Designing a nanobody against AP complex subunit sigma

How can one binder cover greasy side chains while accommodating the charges beside them? This site on AP complex subunit sigma, from Euarchontoglires, poses that problem: helices rich in leucine and aromatic residues lie next to strands bearing lysine and arginine.

Target sequence: MIHFILLFSRQGKLRLQKWYITLPDKERKKITREIVQIILSRGHRTSSFVDWKELKLVYKRYASLYFCCAIENQDNELLTLEIVHRYVELLDKYFGNVHFAGV

Starting nanobody: QLQLVESGGGLVQAGGSMRLSCAASGTVEISGDGWHRQAPGKQRELVARIMPLNAPLDDSVKGRFTISRDNTKNTVYLQMNSLKVEDTAVYYCAALFVEVHILFTLLGIYWGQGTQVTVSS

Co-folded model of the target and the binder:
């Protein structure tokens, strides 16, 4: 099960958030800040996978933006990475040009 | 299963205002990502989206329509001001839905049933 999706800039500006679990806004902000800091601190050539608490983070950089998806431990990381690519394509198709270069 | 339900449509005089709501139903906390509309004899077109990325909204609605989200209610709103007769259409909310499991993945676009907006002169 996906818990959340975050899209943020290289400067840490949140551009999109999608929550598949119910959390208070304070907790969402706390998690967002922590995830953004973790991913931005890793440099641009580390693996696309990070263990975070009881979840796995699957992320990829698309031009100036990072796309992060949090999944449960039993979920397939490689399939999730493929879904991240396709999610970006559907965002572009149905909600306008998001300008994700280098997919 | 995700279902999107639009409400708030109806008849309004030109120059008036209206707010549409899109609520997500089911056990998963998901809200709509944007609004499309389909006027008689025309194709469905994007009107507004939640994403803050720079992409053009339809020129005909610039400065008149505003989209917002209430995450506590899983509801997306479309505020429509200074309505014109050409805004007459069926308005649909839409969301991307994604799920990842061990053996399968789901990714798709989900549409509401639509709500009619009629602007009279």

All structures here are computer models, and the outcomes drawn from them are predictions, not measurements. Numbering runs sequentially along each chain, not by an antibody scheme. Mutations are always in the binder, and each candidate builds on the current lead, initially the starting nanobody.

Problem: In CDR3, T105 touches target L79 and I83, and I109 touches target Y94 and F95. How does T to V at position 105 with I to L at 109 compare with the current lead?

Solution: It probably underperforms. No reliable pose emerges to explain why these conservative changes hurt.

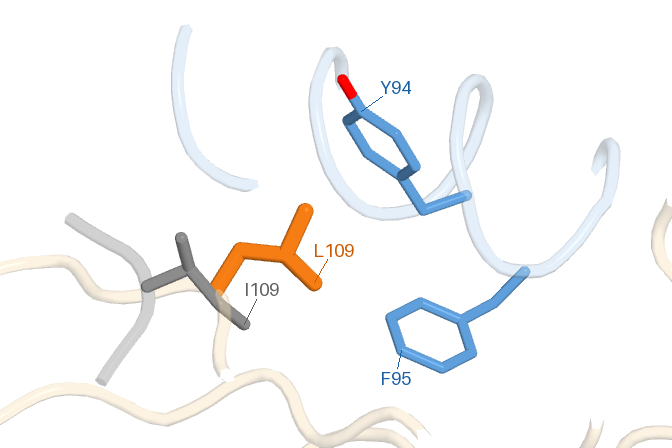
I to L at 109 beside target Y94 and F95, with the old side chain gray, the new orange and target residues blue. In every panel, a dashed line is a polar contact in that particular model; some don't hold up in repeat predictions, and the text doesn't count them.

Problem: A95 grazes target K18 and F95, and G108 grazes target L90. Does A to I at position 95 with G to N at 108 strengthen binding?

Solution: No, predicted binding gets much weaker. The pose is uncertain, but larger side chains may crowd CDR3.

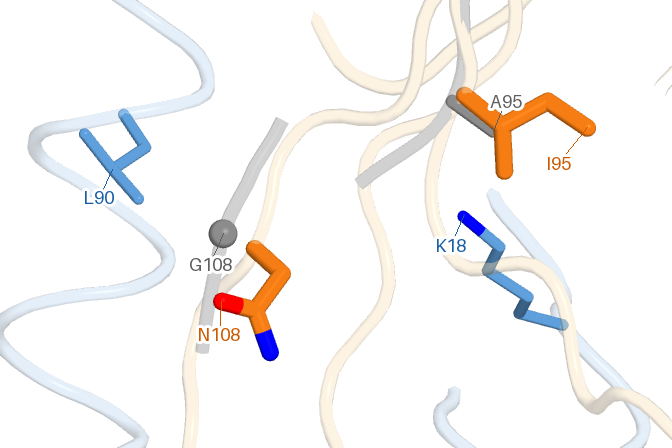
A to I at 95 and G to N at 108, overlaid on the earlier pose near target K18 and L90.

Problem: V28 brushes target Y20, while R49 rests on target F95 and hydrogen-bonds its backbone. What's the verdict on V to M at position 28 with R to I at 49?

Solution: Very unfavourable in the model, with no dependable pose. Isoleucine's side chain cannot supply that hydrogen bond, which may contribute.

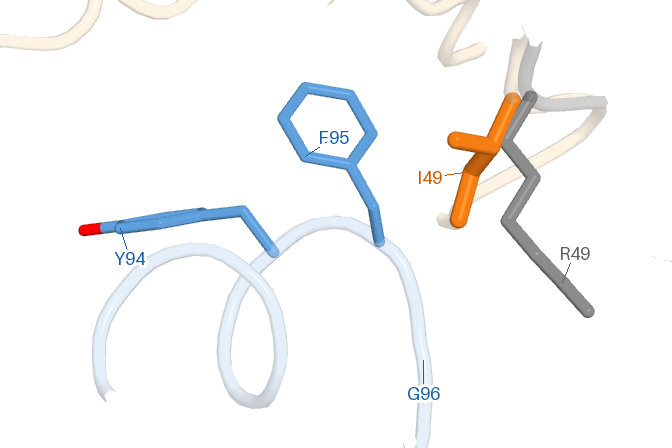
R to I at 49, overlaid on the earlier pose near target Y94, F95 and G96.

Problem: M51 in CDR2 touches target L16 and L91, while L103 has no steady partner. How does M to L at position 51 with L to R at 103 compare?

Solution: It probably outperforms the current lead, and both mutations carry forward. L51 keeps those contacts and adds target L7 and R15, while R103 stays free. Leucine may fit better, though neither mutation is tested alone.

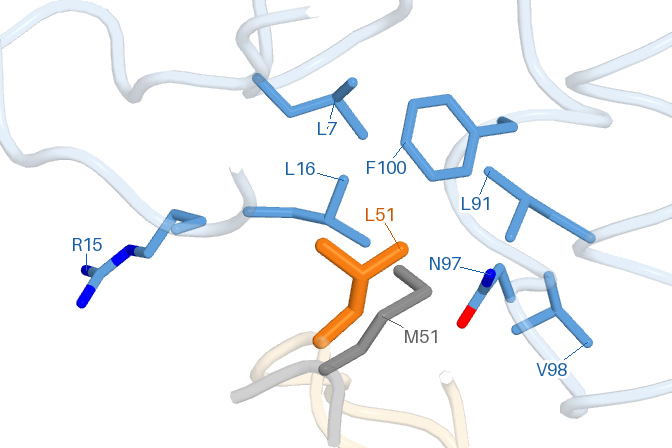
M to L at 51 among target L7, R15, L16 and L91.

Problem: S31 grazes target K18, L96 nestles among target Y87, L90, L91 and F95, and E99 and V100 hold target M1 and I2. Do S to V at position 31, L to Q at 96, E to D at 99 and V to K at 100 strengthen binding?

Solution: No, predicted binding falls sharply. The pose shifts, D99 loses its hydrogen bond, and binder D33 loses its salt bridge to target K18. Q96 finds backbone hydrogen bonds but leaves target F95, and may be too polar here.

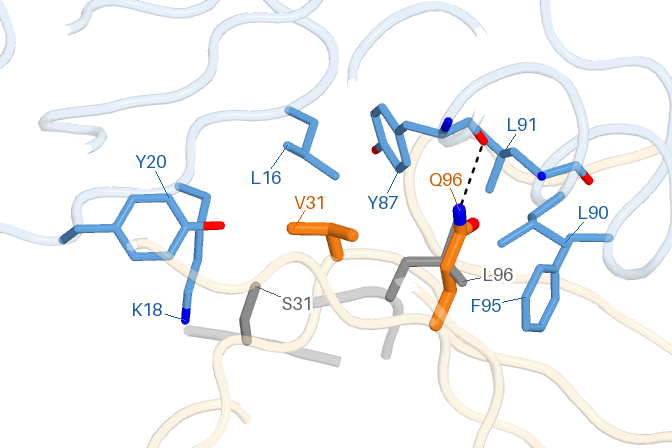
L to Q at 96 and S to V at 31 near target K18, Y87, L91 and F95.

Problem: L53 touches target N97, while T105, L107 and I109 line the target's helical face from I83 to F95. What's the verdict on L to D at position 53, T to V at 105, L to A at 107 and I to L at 109?

Solution: Unfavourable, with far weaker predicted binding. No trustworthy pose results, though alanine plausibly covers too little of the helix.

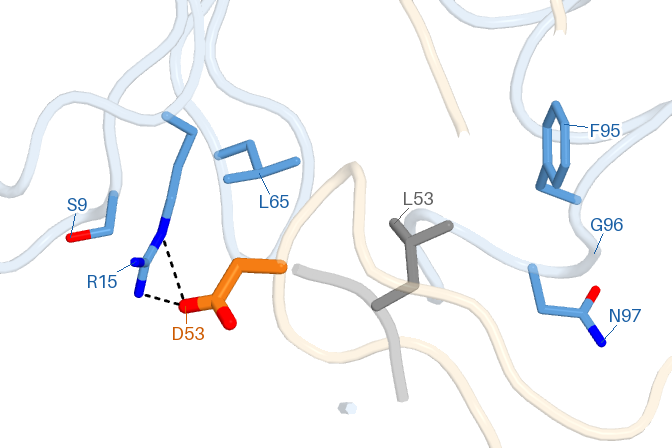
L to D at 53 near target R15 and N97.

Problem: L51 contacts target L7, R15, L16 and L91, N54 grazes target H99, and V98 and L107 share target Y87. How do L to N at position 51, N to Y at 54, V to F at 98 and L to Y at 107 fare?

Solution: They probably underperform the current lead by far. Without a reliable pose, crowding by the new rings is only a guess.

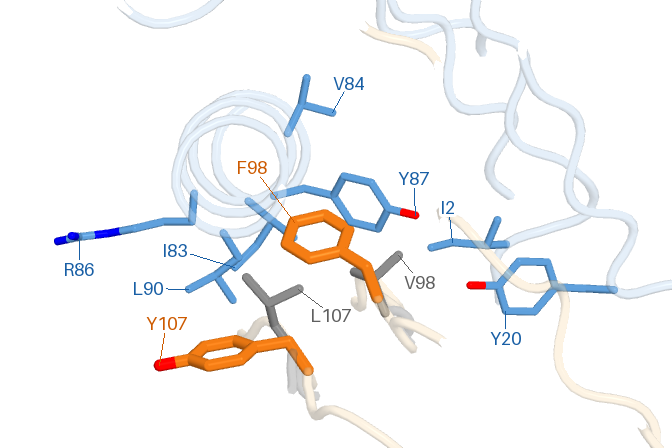
V to F at 98 and L to Y at 107, overlaid on the earlier pose near target I2, R86 and Y87.

Problem: G32 and L106 lack steady contacts, N54 grazes target H99, and I109 touches target Y94 and F95. Do G to V at position 32, N to D at 54, L to E at 106 and I to L at 109 strengthen binding?

Solution: Yes, predicted binding improves, and all four join the current lead. L109 keeps both aromatic partners, while the other three make little or no contact. Binder S31 gains a backbone hydrogen bond to target K18, so the benefit may be indirect.

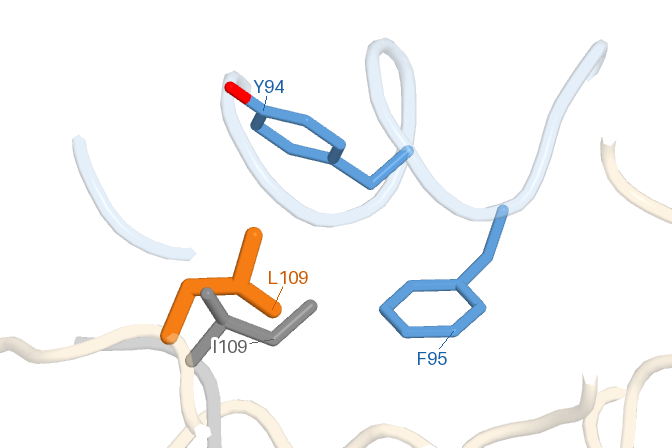
I to L at 109 against target Y94 and F95.

Problem: V98 touches target I2, I83 and Y87, and L107 touches target I83, R86, Y87 and L90. What's the verdict on V to F at position 98 with L to P at 107?

Solution: Unfavourable, with much weaker modelled binding. F98 adds target I5, but P107 loses target I83 and binder E99 loses a hydrogen bond. Proline's rigidity or the ring's bulk may distort CDR3.

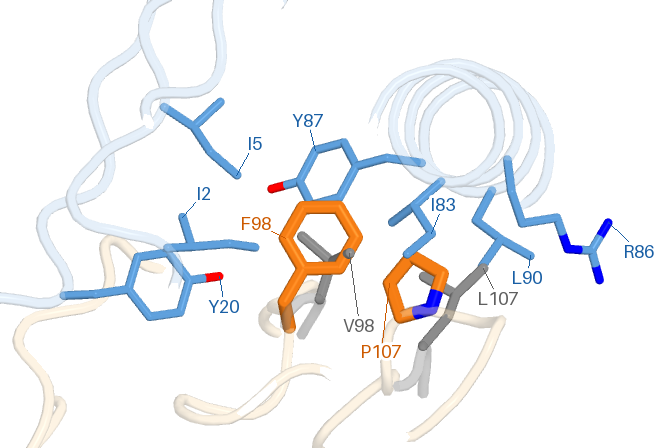
V to F at 98 and L to P at 107 near target I5, I83 and Y87.

Problem: S31 touches target K18, V98 and E99 share target I2, and T105 touches target L79 and I83. How do S to D at position 31, V to F at 98, E to S at 99 and T to V at 105 compare?

Solution: They probably underperform the current lead. D31 gains a salt bridge to target K18, but S99 and V100 lose hydrogen bonds to the target's N-terminus, perhaps outweighing it.

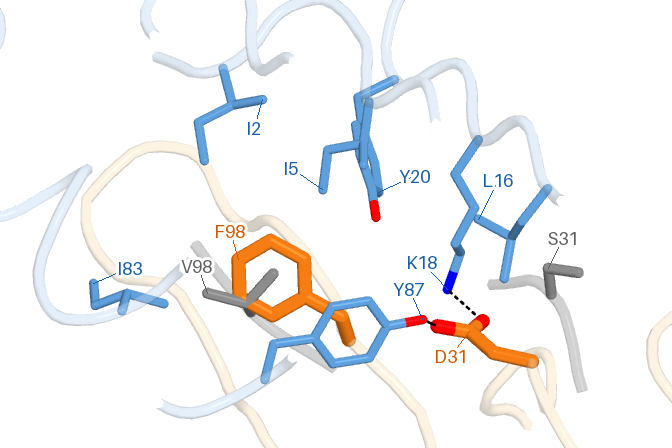
V to F at 98 and S to D at 31 near target I2, K18 and Y87.

Problem: P56 has no steady partner, while V100 touches target I2, D75 and T80 and pairs backbones with target M1. Does P to G at position 56 with V to R at 100 strengthen binding?

Solution: No, computed binding is far weaker. R100 pairs with target I2 instead, and binder E99 loses its hold there, suggesting a disrupted loop alignment.

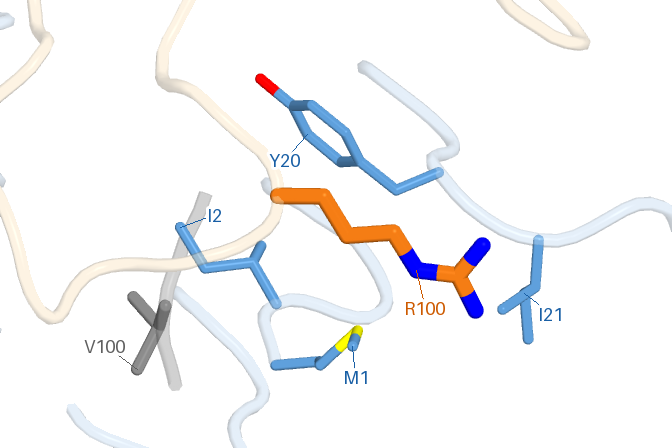
V to R at 100 near target M1, I2 and Y20, with the old binder overlaid on the new pose.

Problem: S31 touches target K18, L51 touches target L7 and R15, and T105 and L107 share target I83. What's the verdict on S to D at position 31, L to I at 51, T to V at 105 and L to P at 107?

Solution: The prediction is strongly unfavourable. In a shifted pose, D31 takes over from binder D33 in bridging to target K18. P107 loses target I83 and L90, a plausible part of the cost.

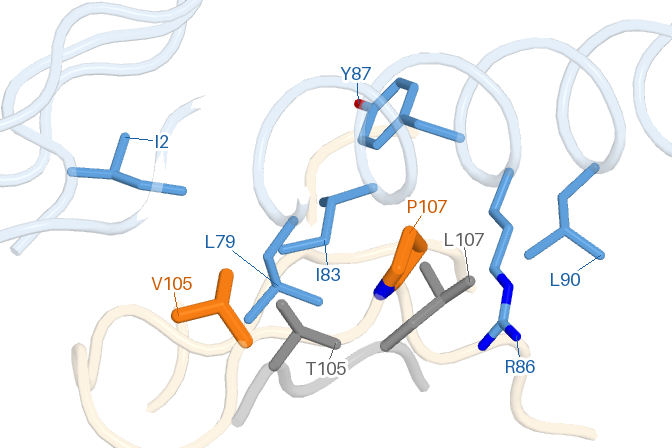
L to P at 107 and T to V at 105 near target I2, I83 and L90.

Problem: E29 forms a salt bridge with target R28, and V100 holds target M1 and I2. How does E to T at position 29 with V to R at 100 fare?

Solution: It probably falls far below the current lead. The bridge disappears, and binder E99 again loses target M1 and I2. That repetition casts suspicion on arginine.

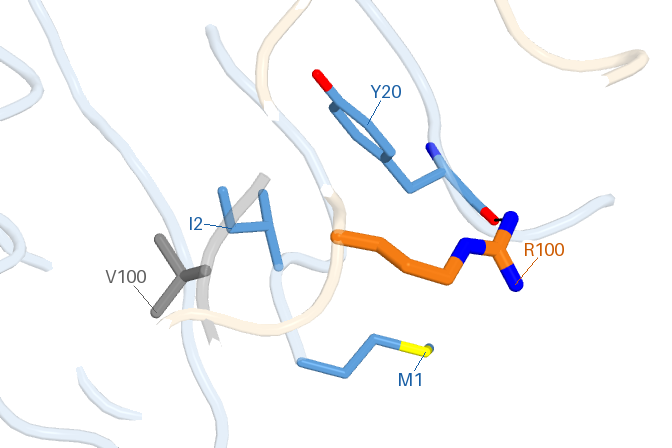
V to R at 100 beside target M1, I2 and Y20, with the old binder overlaid on the new pose.

Problem: S31 hydrogen-bonds target K18, while D33 forms a salt bridge with that lysine and touches target F95. Does S to D at position 31 with D to W at 33 strengthen binding?

Solution: Yes, predicted binding strengthens, and this candidate becomes the current lead. D31 bridges to target K18 and hydrogen-bonds target Y87, while W33 only brushes target F95. The pose shifts, bringing binder V32 onto target L91. Since D31 also appears in losing candidates, the gain may depend on relocating the acid rather than adding a second.

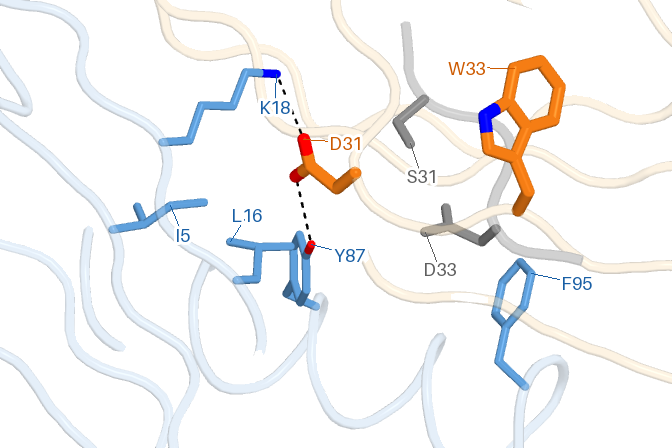
S to D at 31 and D to W at 33 near target K18, Y87 and F95, with the old binder overlaid on the new pose.

Problem: L53 now lies along target L14, R15 and L16, and T105 touches target I2 and I83. What's the verdict on L to D at position 53 with T to V at 105?

Solution: Unfavourable, with weaker expected binding. V105 keeps its partners, but D53 disengages and binder D54 loses its salt bridge to target R15, pointing to position 53.

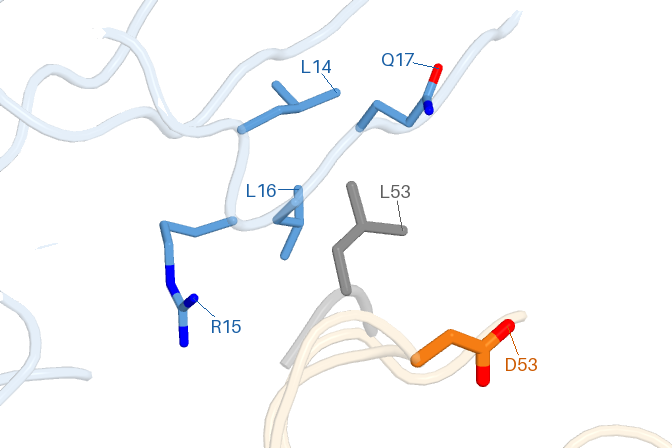
L to D at 53 beside target L14, R15 and L16.

Problem: R49 contacts target F95 and N97 near the like-charged target R15, whose backbone pairs with binder L53. How does R to D at position 49 with L to V at 53 compare?

Solution: It probably underperforms the current lead. D49 loses the hydrogen bond to target N97, V53 hardly reaches the strand, and binder D54's salt bridge breaks. These losses may outweigh any relief from repulsion.

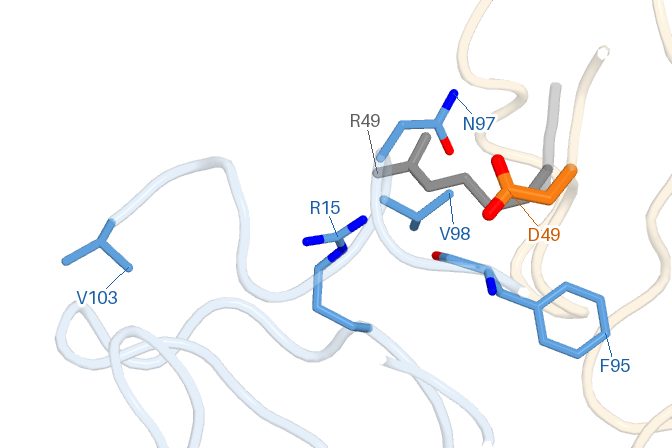
R to D at 49 near target R15, F95 and N97.

Problem: E29 holds target K18, L53 lines the target strand, T105 touches target I2 and I83, and L107 covers target R86, Y87 and L90. Do E to V at position 29, L to I at 53, T to L at 105 and L to Q at 107 strengthen binding?

Solution: No, predicted binding drops steeply. I53 and L105 still make contact, but V29 disengages, Q107 keeps only target L90, and binder V100 leaves the target's N-terminus. Several losses probably add up.

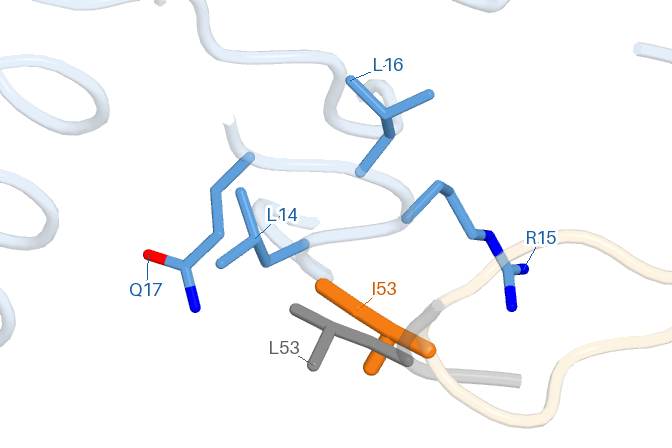
L to I at 53 beside target L14, R15 and L16.

Problem: L53 pairs backbones with target R15, and L107 covers target R86, Y87 and L90. What's the verdict on L to I at both positions 53 and 107?

Solution: Unfavourable, as modelled binding weakens. I53 adds target Q17, and I107 trades target L90 for I83. These contacts do not explain the decline.

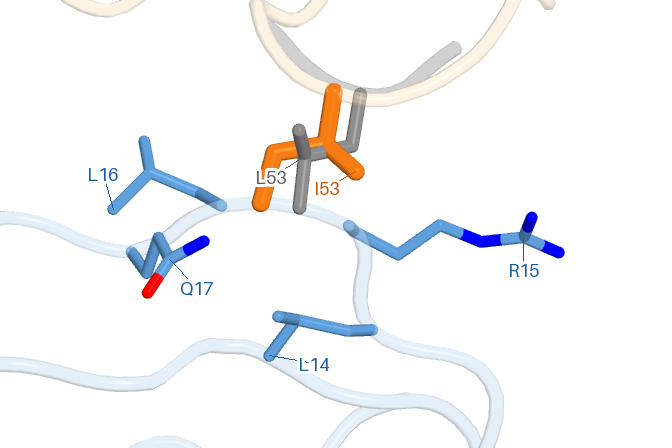
L to I at 53 along target L14 to Q17.

Problem: V32 touches target L91 and F95, and V100 touches target M1, I2 and Y20. How does V to G at position 32 with V to K at 100 fare?

Solution: It probably underperforms the current lead by far. G32 merely grazes target F95, and K100 swaps packing against target I2 for a backbone hydrogen bond. Lost hydrophobic contact at either position could be responsible.

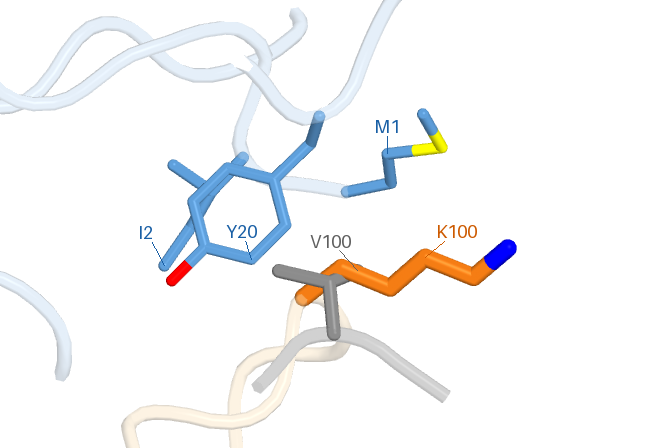
V to K at 100 near target M1, I2 and Y20.

The best design overall is the candidate that introduces D31 and W33, on top of V32, L51, D54, R103, E106 and L109. It is predicted to bind far better than the start, with a confidently modelled interface.

Final sequence: QLQLVESGGGLVQAGGSMRLSCAASGTVEIDVWGWHRQAPGKQRELVARILPLDAPLDDSVKGRFTISRDNTKNTVYLQMNSLKVEDTAVYYCAALFVEVHIRFTELGLYWGQGTQVTVSS

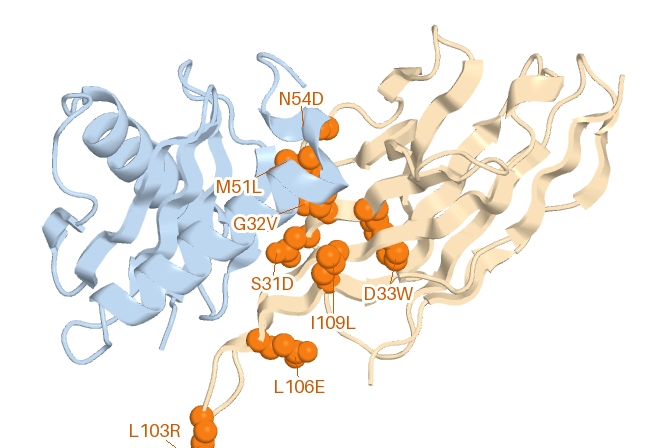
The final complex, with the target pale blue, the binder pale orange and side chains that differ from the start as orange spheres.

What does this target want? The predictions favor hydrophobic cover for target Y87, L90, L91, Y94 and F95, supplied by binder V32, L96, V98, L107 and L109, with help from framework H36, L46 and W111. They favor acids beside the target's positive charges, with binder D31 and E99 at target K18 and binder D54 at target R15. Leucines at binder positions 51 and 53 suit the strand, R49 supplies a hydrogen bond, and V100 suits the target's N-terminus.

The predictions disfavor candidates with lysine or arginine at binder position 100, phenylalanine at 98, or replacements for R49, L53, T105 or L107. Because every candidate combines mutations, these are recurring patterns rather than isolated effects.